Q: The target is an HMA domain-containing protein from Bacteroidota: MDILVFKTSVTQAQQVSKVKTLLTSIPAVIKWNFDLDDPDNILRVIADQLSPRQVESVLQTAGFSCQELDD

The starting nanobody, numbered sequentially along its chain, is: QVQLVETGGGLVQPGGSLRLSCTASGFKSRYLIMNWVRQAPGKGLEWLSGIILSRGRTYYADSVKGRFTISRDNAKNTLYLQMNSLQPDDTAVYFCARSISSPGIDFFLYWGQGTQVTVSS

Predicted starting complex, target first:
């Protein structure tokens, strides 16, 4: 179980609602949170054995940019 | 792999001060939220403070605002909690923890073993 972190183009509450439906459809996603006060519109995800590429692909297919932040 | 080690606890008199440290190893991410939480004897977890490591943005529970200060040294992978004006009801085991949101105690991943703080005359 780990925390994945992404920068995104999600800026508004209605967009968060759309993304909620998509993230809920991923069985490995346990919990998530958007920090829209951050200028990079940060998404943090708690997941069990999930590739960050899956989260990126789901958001990108829905029309949002999403890129893992990995130091 | 991920390890968090809390240090700096001890016995202190009412009104005293103490600084806790939390050293992280086994991961690098400046985008995470780090937190201090405590558990008093026979009680549940109480969230105290959080910090977003990359931005330095801080959050405090009302119960400790003005008395406790969270800070970090990203170069040393170390989180701090400065505790002033300590009272007997601050007696607890103090933990550092990772989370995805602040404030609150919802999902904390990776806990240290904790450090005991005892405030007693």
């Amino acid at each position: 179980m780990d925390i994945l972190v992404f920068k995104t183009s999600v800026t508004q509450a209605q967009q968060v609602s759309k993304v909620k439906t998509l993230l809920t459809s991923i069985p490995a996603v346990i919990k998530w949170n958007f920090d829209l006060d951050d200028p990079d519109n940060i998404l943090r995800v708690i997941a069990d054995q999930l590739s960050p590429r899956q989260v990126e692909s789901v958001l990108q297919t829905a029309g949002f940019s999403c890129q893992e932040l990995d130091d | 792999q991920v390890q968090l080690v809390e240090t700096g606890g001890g016995l202190v008199q009412p009104g005293g001060s103490l600084r806790l440290s939390c050293t992280a190893s086994g991961f690098k991410s400046r985008y995470l939220i780090m937190n201090w939480v405590r558990q008093a004897p026979g009680k549940g977890l109480e969230w105290l403070s959080g910090i977003i490591l990359s931005r330095g943005r801080t959050y405090y529970a009302d119960s400790v605002k003005g008395r406790f200060t969270i800070s970090r040294d990203n170069a040393k992978n170390t989180l701090y909690l400065q505790m002033n004006s300590l009272q007997p009801d601050d007696t607890a085991v103090y933990f550092c923890a990772r989370s995805i949101s602040s404030p609150g105690i919802d999902f904390f991943l990776y806990w240290g073993q904790g450090t005991q703080v005892t405030v007693s005359s």

A: All structures and binding outcomes here are computational predictions, and none has been measured.

Q: What does S101Y+F107L do to the nanobody?

A: In CDR3, S101 rests against the target's N33, and F107 against its I30, K31 and I46. The mutant is predicted to bind far more weakly, so the starting design remains the incumbent, the best so far. No reliable pose emerges. Tyrosine may crowd a tight spot, or leucine may cover less surface than the ring.

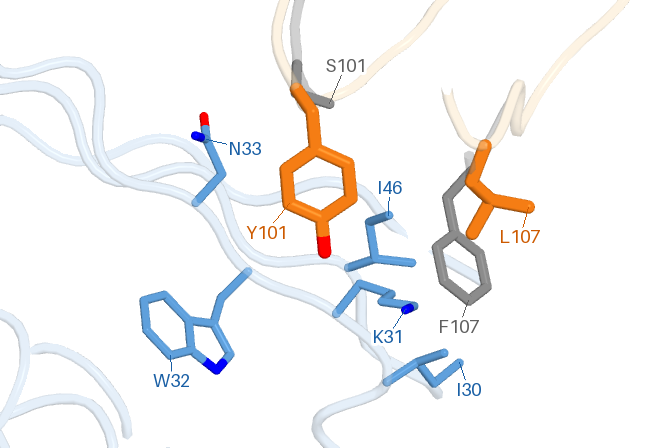
S101Y+F107L is shown near target I30, K31, N33 and I46, with old side chains gray, new ones orange and target residues blue. These views use one predicted model apiece and draw its polar contacts as dashes; the discussion ignores those that don't recur across predictions.

Q: What about S29K+R57D+S99L?

A: S29 in CDR1 grazes target D71, R57 in CDR2 grazes target D37, and S99 in CDR3 has no stable contact. This set is expected to reduce affinity sharply, and its placement is uncertain. One possible cause is repulsion between the new aspartate and the target's acidic loop.

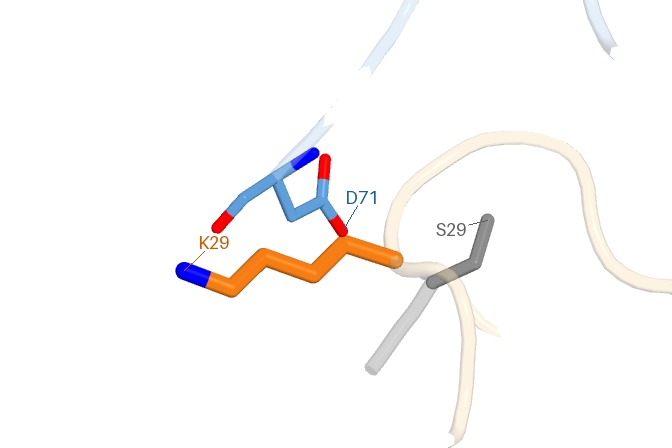
S29K is overlaid on the earlier design's pose beside target D71.

Q: How does L32V+L53I+I100L fare?

A: L32 touches target I3, while L53 has no steady partner. I100 lies against the target's strand residues I3, K31, W32, N33, R44 and I46, with a backbone hydrogen bond to N33. The mutant is computed to be unfavorable and has no dependable pose. All three replacements stay hydrophobic, which suggests that shape matters too.

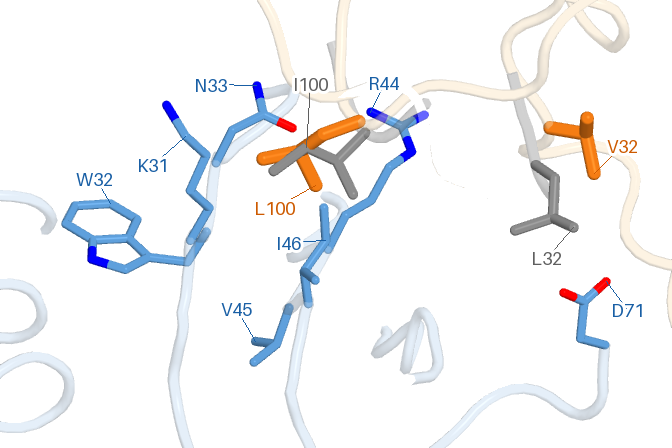
I100L+L32V appears with target K31, W32, N33, R44, I46 and D71.

Q: And I100W+F107D?

A: I100 and F107 share the target's K31 and I46 as partners on its strands. Weaker binding is predicted, with no clear arrangement of the complex. Tryptophan could be too bulky there, and aspartate would bring a charge against nonpolar surface.

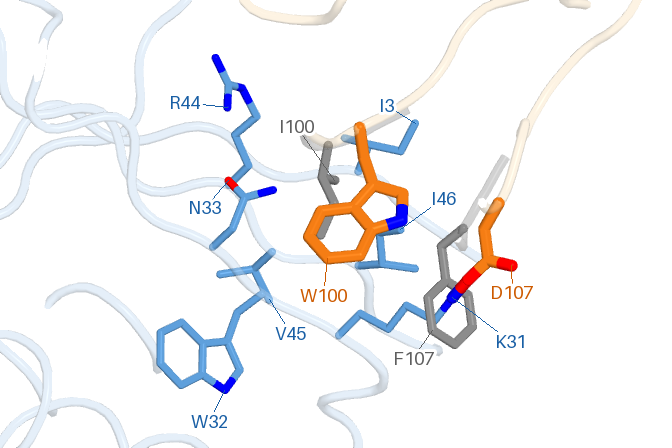
I100W+F107D is drawn among target I3, K31, W32, N33, R44 and I46.

Q: What happens with S29F+R55G?

A: S29 just reaches target D71. R55, in CDR2, forms salt bridges with target D38 and D40 and leans on P39. The pair is expected to reduce affinity. The new contacts are unresolved, but glycine cannot make those salt bridges, a plausible cost.

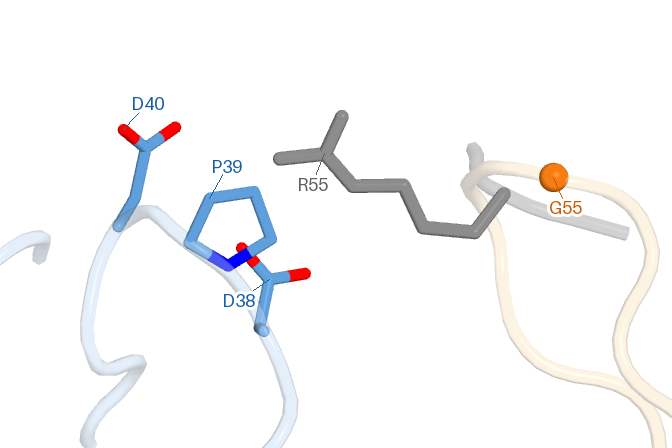
R55G is laid onto the earlier design's pose near target D38, P39 and D40.

Q: What comes of Y31L+R57H+I100V?

A: Y31, in CDR1, sits against target V5, L69 and D71 and has a backbone hydrogen bond to R44. R57 skims target D37, and I100 covers the strands. The combination is computed to be strongly unfavorable, without a trustworthy pose. Shrinking both Y31 and I100 may leave gaps in the interface.

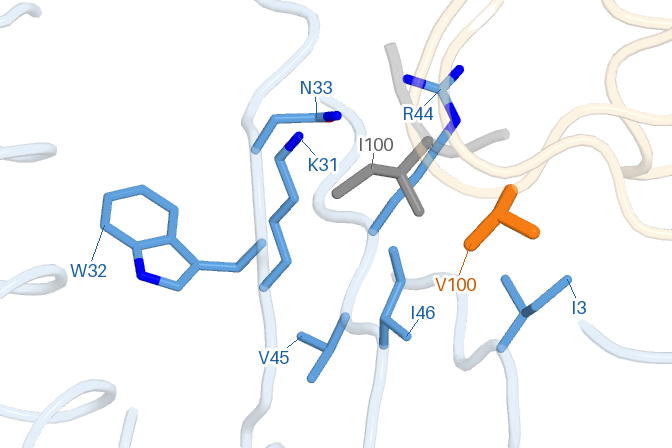
I100V is shown with target I3, K31, W32, N33, R44 and I46.

Q: How about Y31H+I52T?

A: Y31 meets the target's V5, L69 and D71, while I52 in CDR2 brushes its D35 and R44. This mutant is predicted to bind more weakly and cannot be placed with confidence. Histidine, smaller and more polar, may suit that valine and leucine less well.

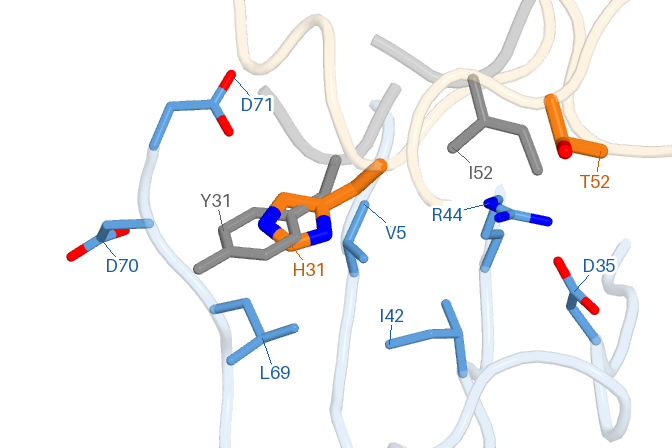
Y31H+I52T appears beside target V5, D35, R44, L69 and D71.

Q: And S29K+Y31E?

A: Both original residues reach target D71, and Y31 also covers target V5 and L69. A large reduction in affinity is expected. The geometry is uncertain, though glutamate would replace an aromatic ring with a negative charge near the target's acidic tail.

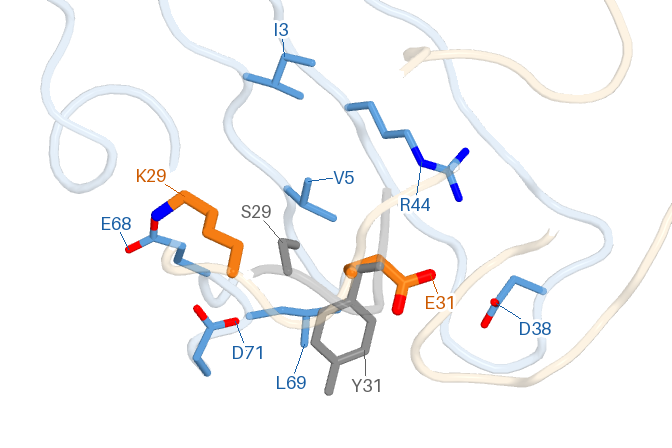
Y31E+S29K is drawn with target V5, R44, L69 and D71.

Q: What is the prediction for Y31H+S101G+I105L?

A: Y31 lies on the target's V5 and L69, S101 touches its N33, and I105 in CDR3 makes no lasting contact. The set is computed to be unfavorable, with no settled pose. Y31 is the natural suspect, since every mutant replacing it has lost ground, although it never changes alone.

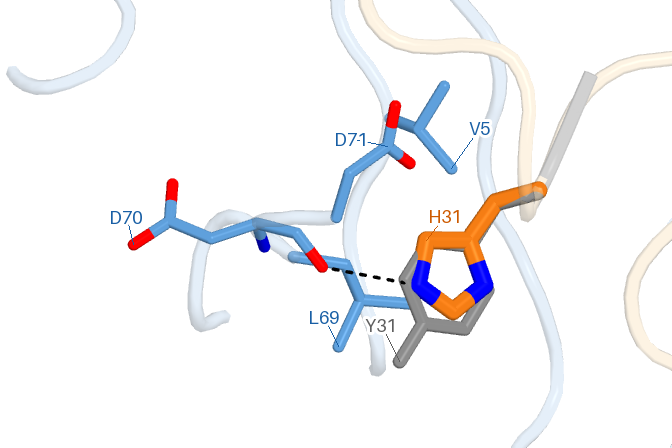
Y31H is shown near target V5, L69, D70 and D71.

Q: What does G104D+L109V do?

A: In CDR3, G104 has no regular partner, and L109 contacts target M1, D2, I3 and I46. The mutant is predicted to bind more tightly and becomes the incumbent, carrying both replacements forward. V109 keeps those contacts except D2, while D104 still has none. A compact hydrophobic residue may fit better here, but the contacts do not reveal which replacement helps.

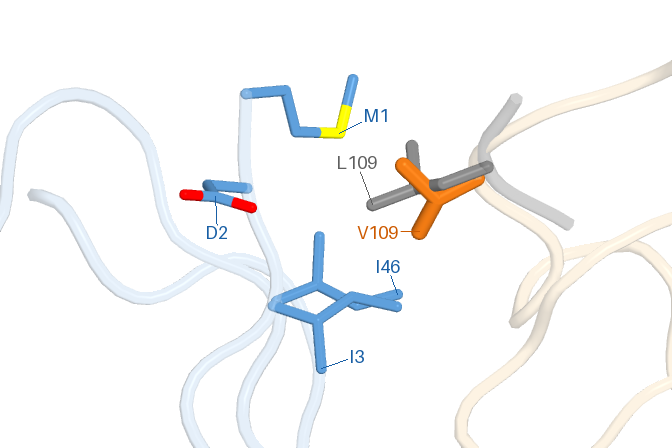
L109V appears against target M1, D2, I3 and I46.

Q: From there, what about I100W+D106Q+V109I+Y110N?

A: I100 covers the target's strands, D106 grazes its K31, V109 meets its M1, I3 and I46, and Y110 hydrogen-bonds to its M1 backbone. These replacements are expected to reduce affinity greatly. W100 still covers the strands and F107 gains target I46, but I109 keeps only target I3, Q106 and N110 make no steady contact, and S101 loses target N33. A looser hold on the target's N-terminus may contribute.

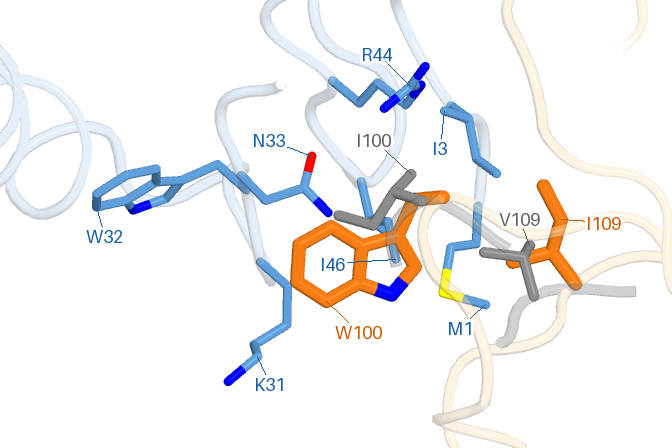
I100W+V109I is drawn with target M1, I3, K31, W32, N33, R44 and I46.

Q: How does S29R+I100E+Y110S compare?

A: In the incumbent, S29 has a backbone hydrogen bond to target D71, I100 sits on the strands, and Y110 bonds to the backbone of target M1. The mutant is computed to be highly unfavorable and yields no convincing complex. Burying glutamate beside target I3 and I46 is probably costly.

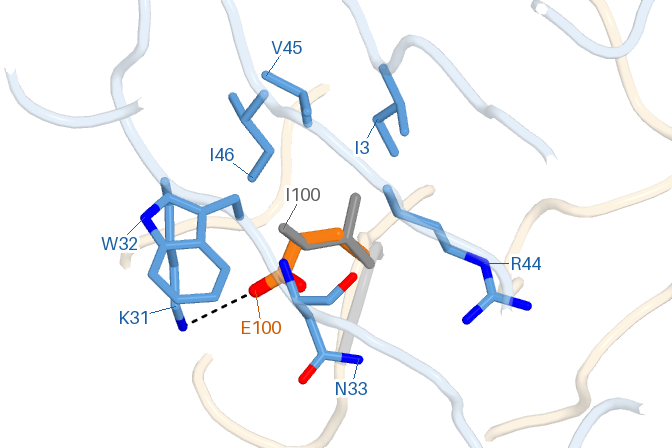
I100E is shown among target I3, K31, W32, N33, R44 and I46.

Q: And Y31N+S99N+I100T?

A: Y31 covers target V5 and L69, S99 lacks a steady partner, and I100 rests on the strands. Much weaker binding is predicted, with the pose left in doubt. Small polar side chains presumably cannot replace the nonpolar packing at these two sites.

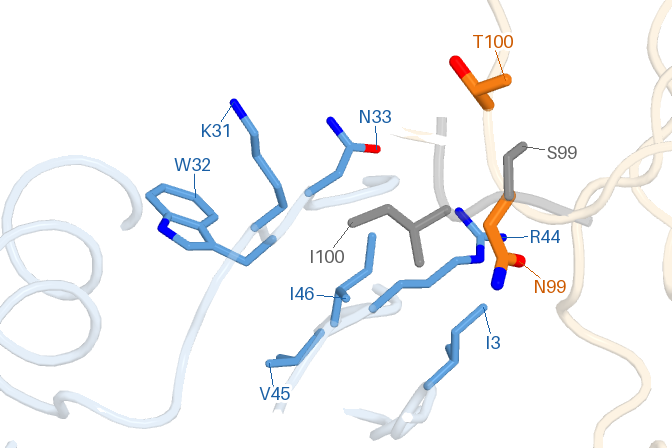
I100T+S99N is superimposed on the earlier design's pose with target I3, K31, W32, N33, R44 and I46.

Q: What follows from L32Y+D106Y+V109F?

A: L32 touches the target's I3, D106 skims its K31, and V109 contacts its M1, I3 and I46. The trio is expected to reduce affinity substantially. Y32 adds target V5, F109 keeps the same partners, and Y106 finds no stable one. Elsewhere, Y31 gains target I42, R55 gains target D37, and R98 forms a salt bridge with target D2. However, R30 loses its backbone hydrogen bond to target D71, and S101 leaves target N33. The bulky rings may shift the binder into a poorer fit despite the added contacts.

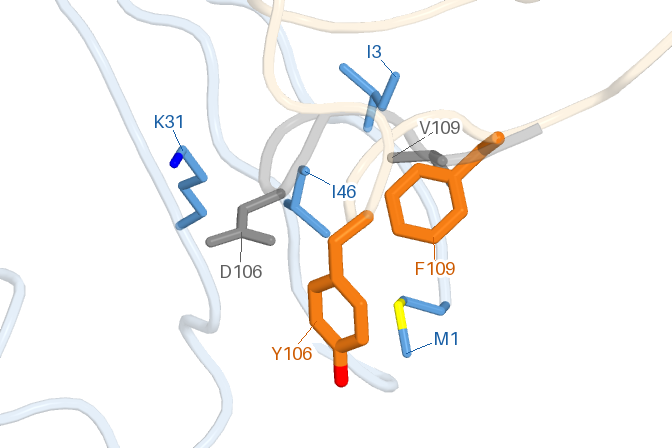
V109F+D106Y appears with target M1, I3, K31 and I46.

Q: What about I52T+S54N+S101G?

A: I52 lightly touches target D35 and R44, S54 just reaches target D38, and S101 rests on target N33. This mutant is computed to be favorable and takes over as the incumbent. N54 hydrogen-bonds to target D38, while T52 and G101 only graze target D35 and N33, respectively. R57 settles against target D37, and I100 trades target I3 for packing and a backbone hydrogen bond with N33. Asparagine's longer reach may help, as may the room glycine leaves. I52T and S101G both appear in earlier losing mutants, so their companions seem to matter.

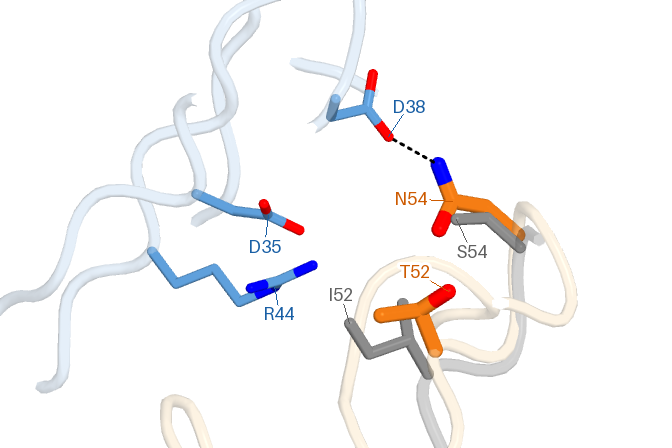
I52T+S54N is drawn beside target D35, D38 and R44.

Q: How does R30N+R55H+R57Q+I100Y turn out?

A: R30 has a backbone hydrogen bond to target D71. R55 forms salt bridges with target D38 and D40, R57 pairs with target D35 and bonds to the D37 backbone, and I100 holds the strands. The mutant is predicted to bind far more weakly, and no reliable pose is found. Removing three arginines likely weakens attraction to this acidic surface, and tyrosine may fit poorly at 100.

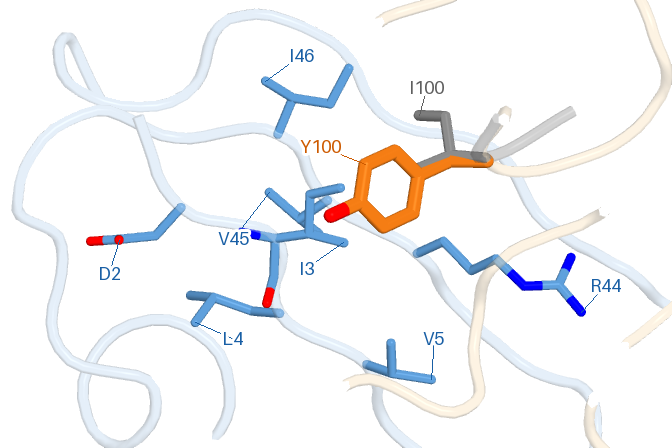
I100Y is overlaid on the earlier design's pose near target I3, V5, R44 and I46.

Q: And K28T+I105L+D106Y+F108M?

A: K28 in CDR1 brushes target D71, D106 now lies against target K31, and neither I105 nor F108 has a lasting contact. The set is expected to enhance affinity, and all four replacements join the incumbent. Y106 rests on target K31 and adds a backbone hydrogen bond to it, while contacts at the other three positions are unchanged. S29 loses its backbone bond to target D71, and F107 leaves target K31. The ring may suit lysine's long hydrocarbon stem, but D106Y finds no steady partner alongside L32Y+V109F, so any benefit appears to depend on context.

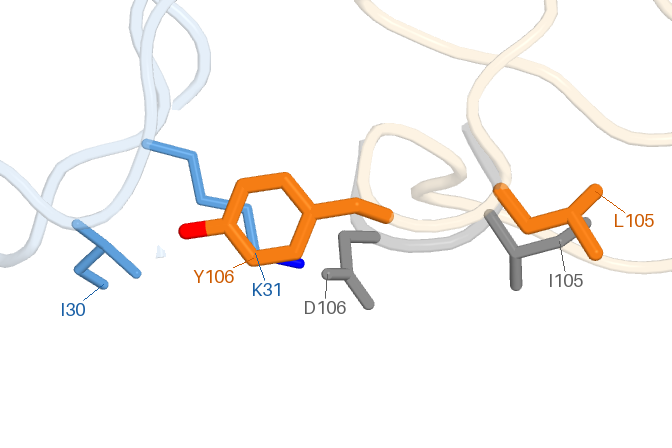
D106Y+I105L is shown with target I30 and K31.

Q: What does L53G+Y59S do?

A: In CDR2, L53 has no stable contact and Y59 only skims target D37. Tighter binding is predicted, making this the new incumbent. Neither G53 nor S59 steadily touches the target, so the contacts leave the gain unexplained.

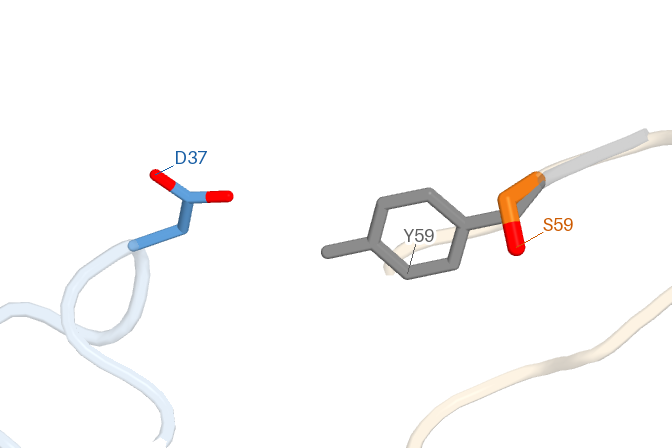
Y59S appears near target D37.

Q: What about N54Q+R57V+I100Y+Y106E?

A: N54 hydrogen-bonds to target D38, and R57 forms a salt bridge with target D35. I100 and Y106 lie on the strands, with backbone bonds to target N33 and K31, respectively. The mutant is computed to be strongly unfavorable, and the incumbent stands. Without a dependable pose the cause is uncertain, but losing the salt bridge and crowding position 100 are both plausible.

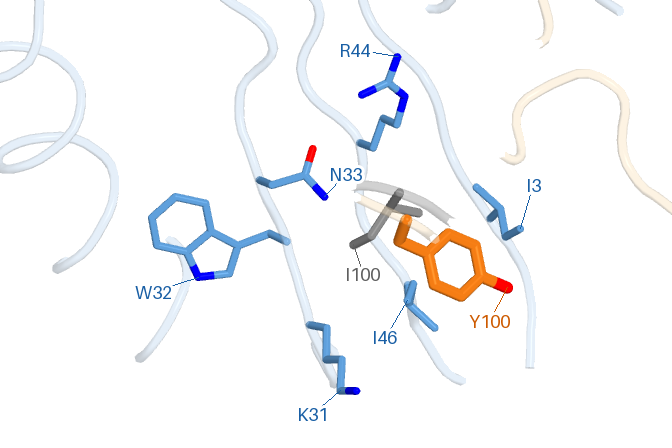
I100Y is drawn among target I3, K31, W32, N33, R44 and I46.

Q: Which design is best overall?

A: It carries K28T+I52T+L53G+S54N+Y59S+S101G+G104D+I105L+D106Y+F108M+L109V. It has a confidently modelled interface and is predicted to bind far more tightly than the starting nanobody.

Its sequence is: QVQLVETGGGLVQPGGSLRLSCTASGFTSRYLIMNWVRQAPGKGLEWLSGITGNRGRTSYADSVKGRFTISRDNAKNTLYLQMNSLQPDDTAVYFCARSIGSPDLYFMVYWGQGTQVTVSS

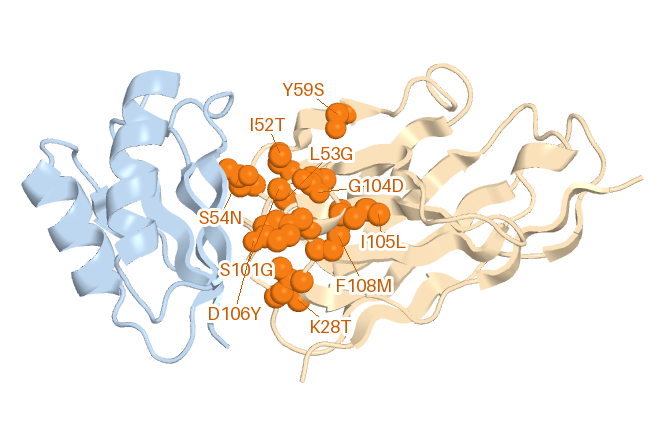
The whole final complex shows the target in pale blue and the binder in pale orange, with side chains that differ from the start as orange spheres.

Q: What does this target want from a binder?

A: On the target's strands, the predictions favor closely fitted nonpolar side chains in CDR3. Isoleucine at 100 covers target K31, W32, N33, R44 and I46, flanked by Y106 on target K31, F107 on N33, a compact V109 on I46 and Y110 on I3. In CDR1, they favor tyrosine at 31 against target V5 and L69, supported by L32 on target I3, I33 on target R44, and hydrogen bonds from S29 and R30 to target D71. Facing the target's acidic stretch from D35 to D40, they favor arginines at 55 and 57 and a hydrogen-bond donor such as asparagine at 54.

The predictions argue against replacing I100 or Y31, even conservatively, removing the CDR2 arginines, or adding bulky rings at 32 and 109 together. Every mutant combines several replacements, so these preferences for individual positions remain inferences.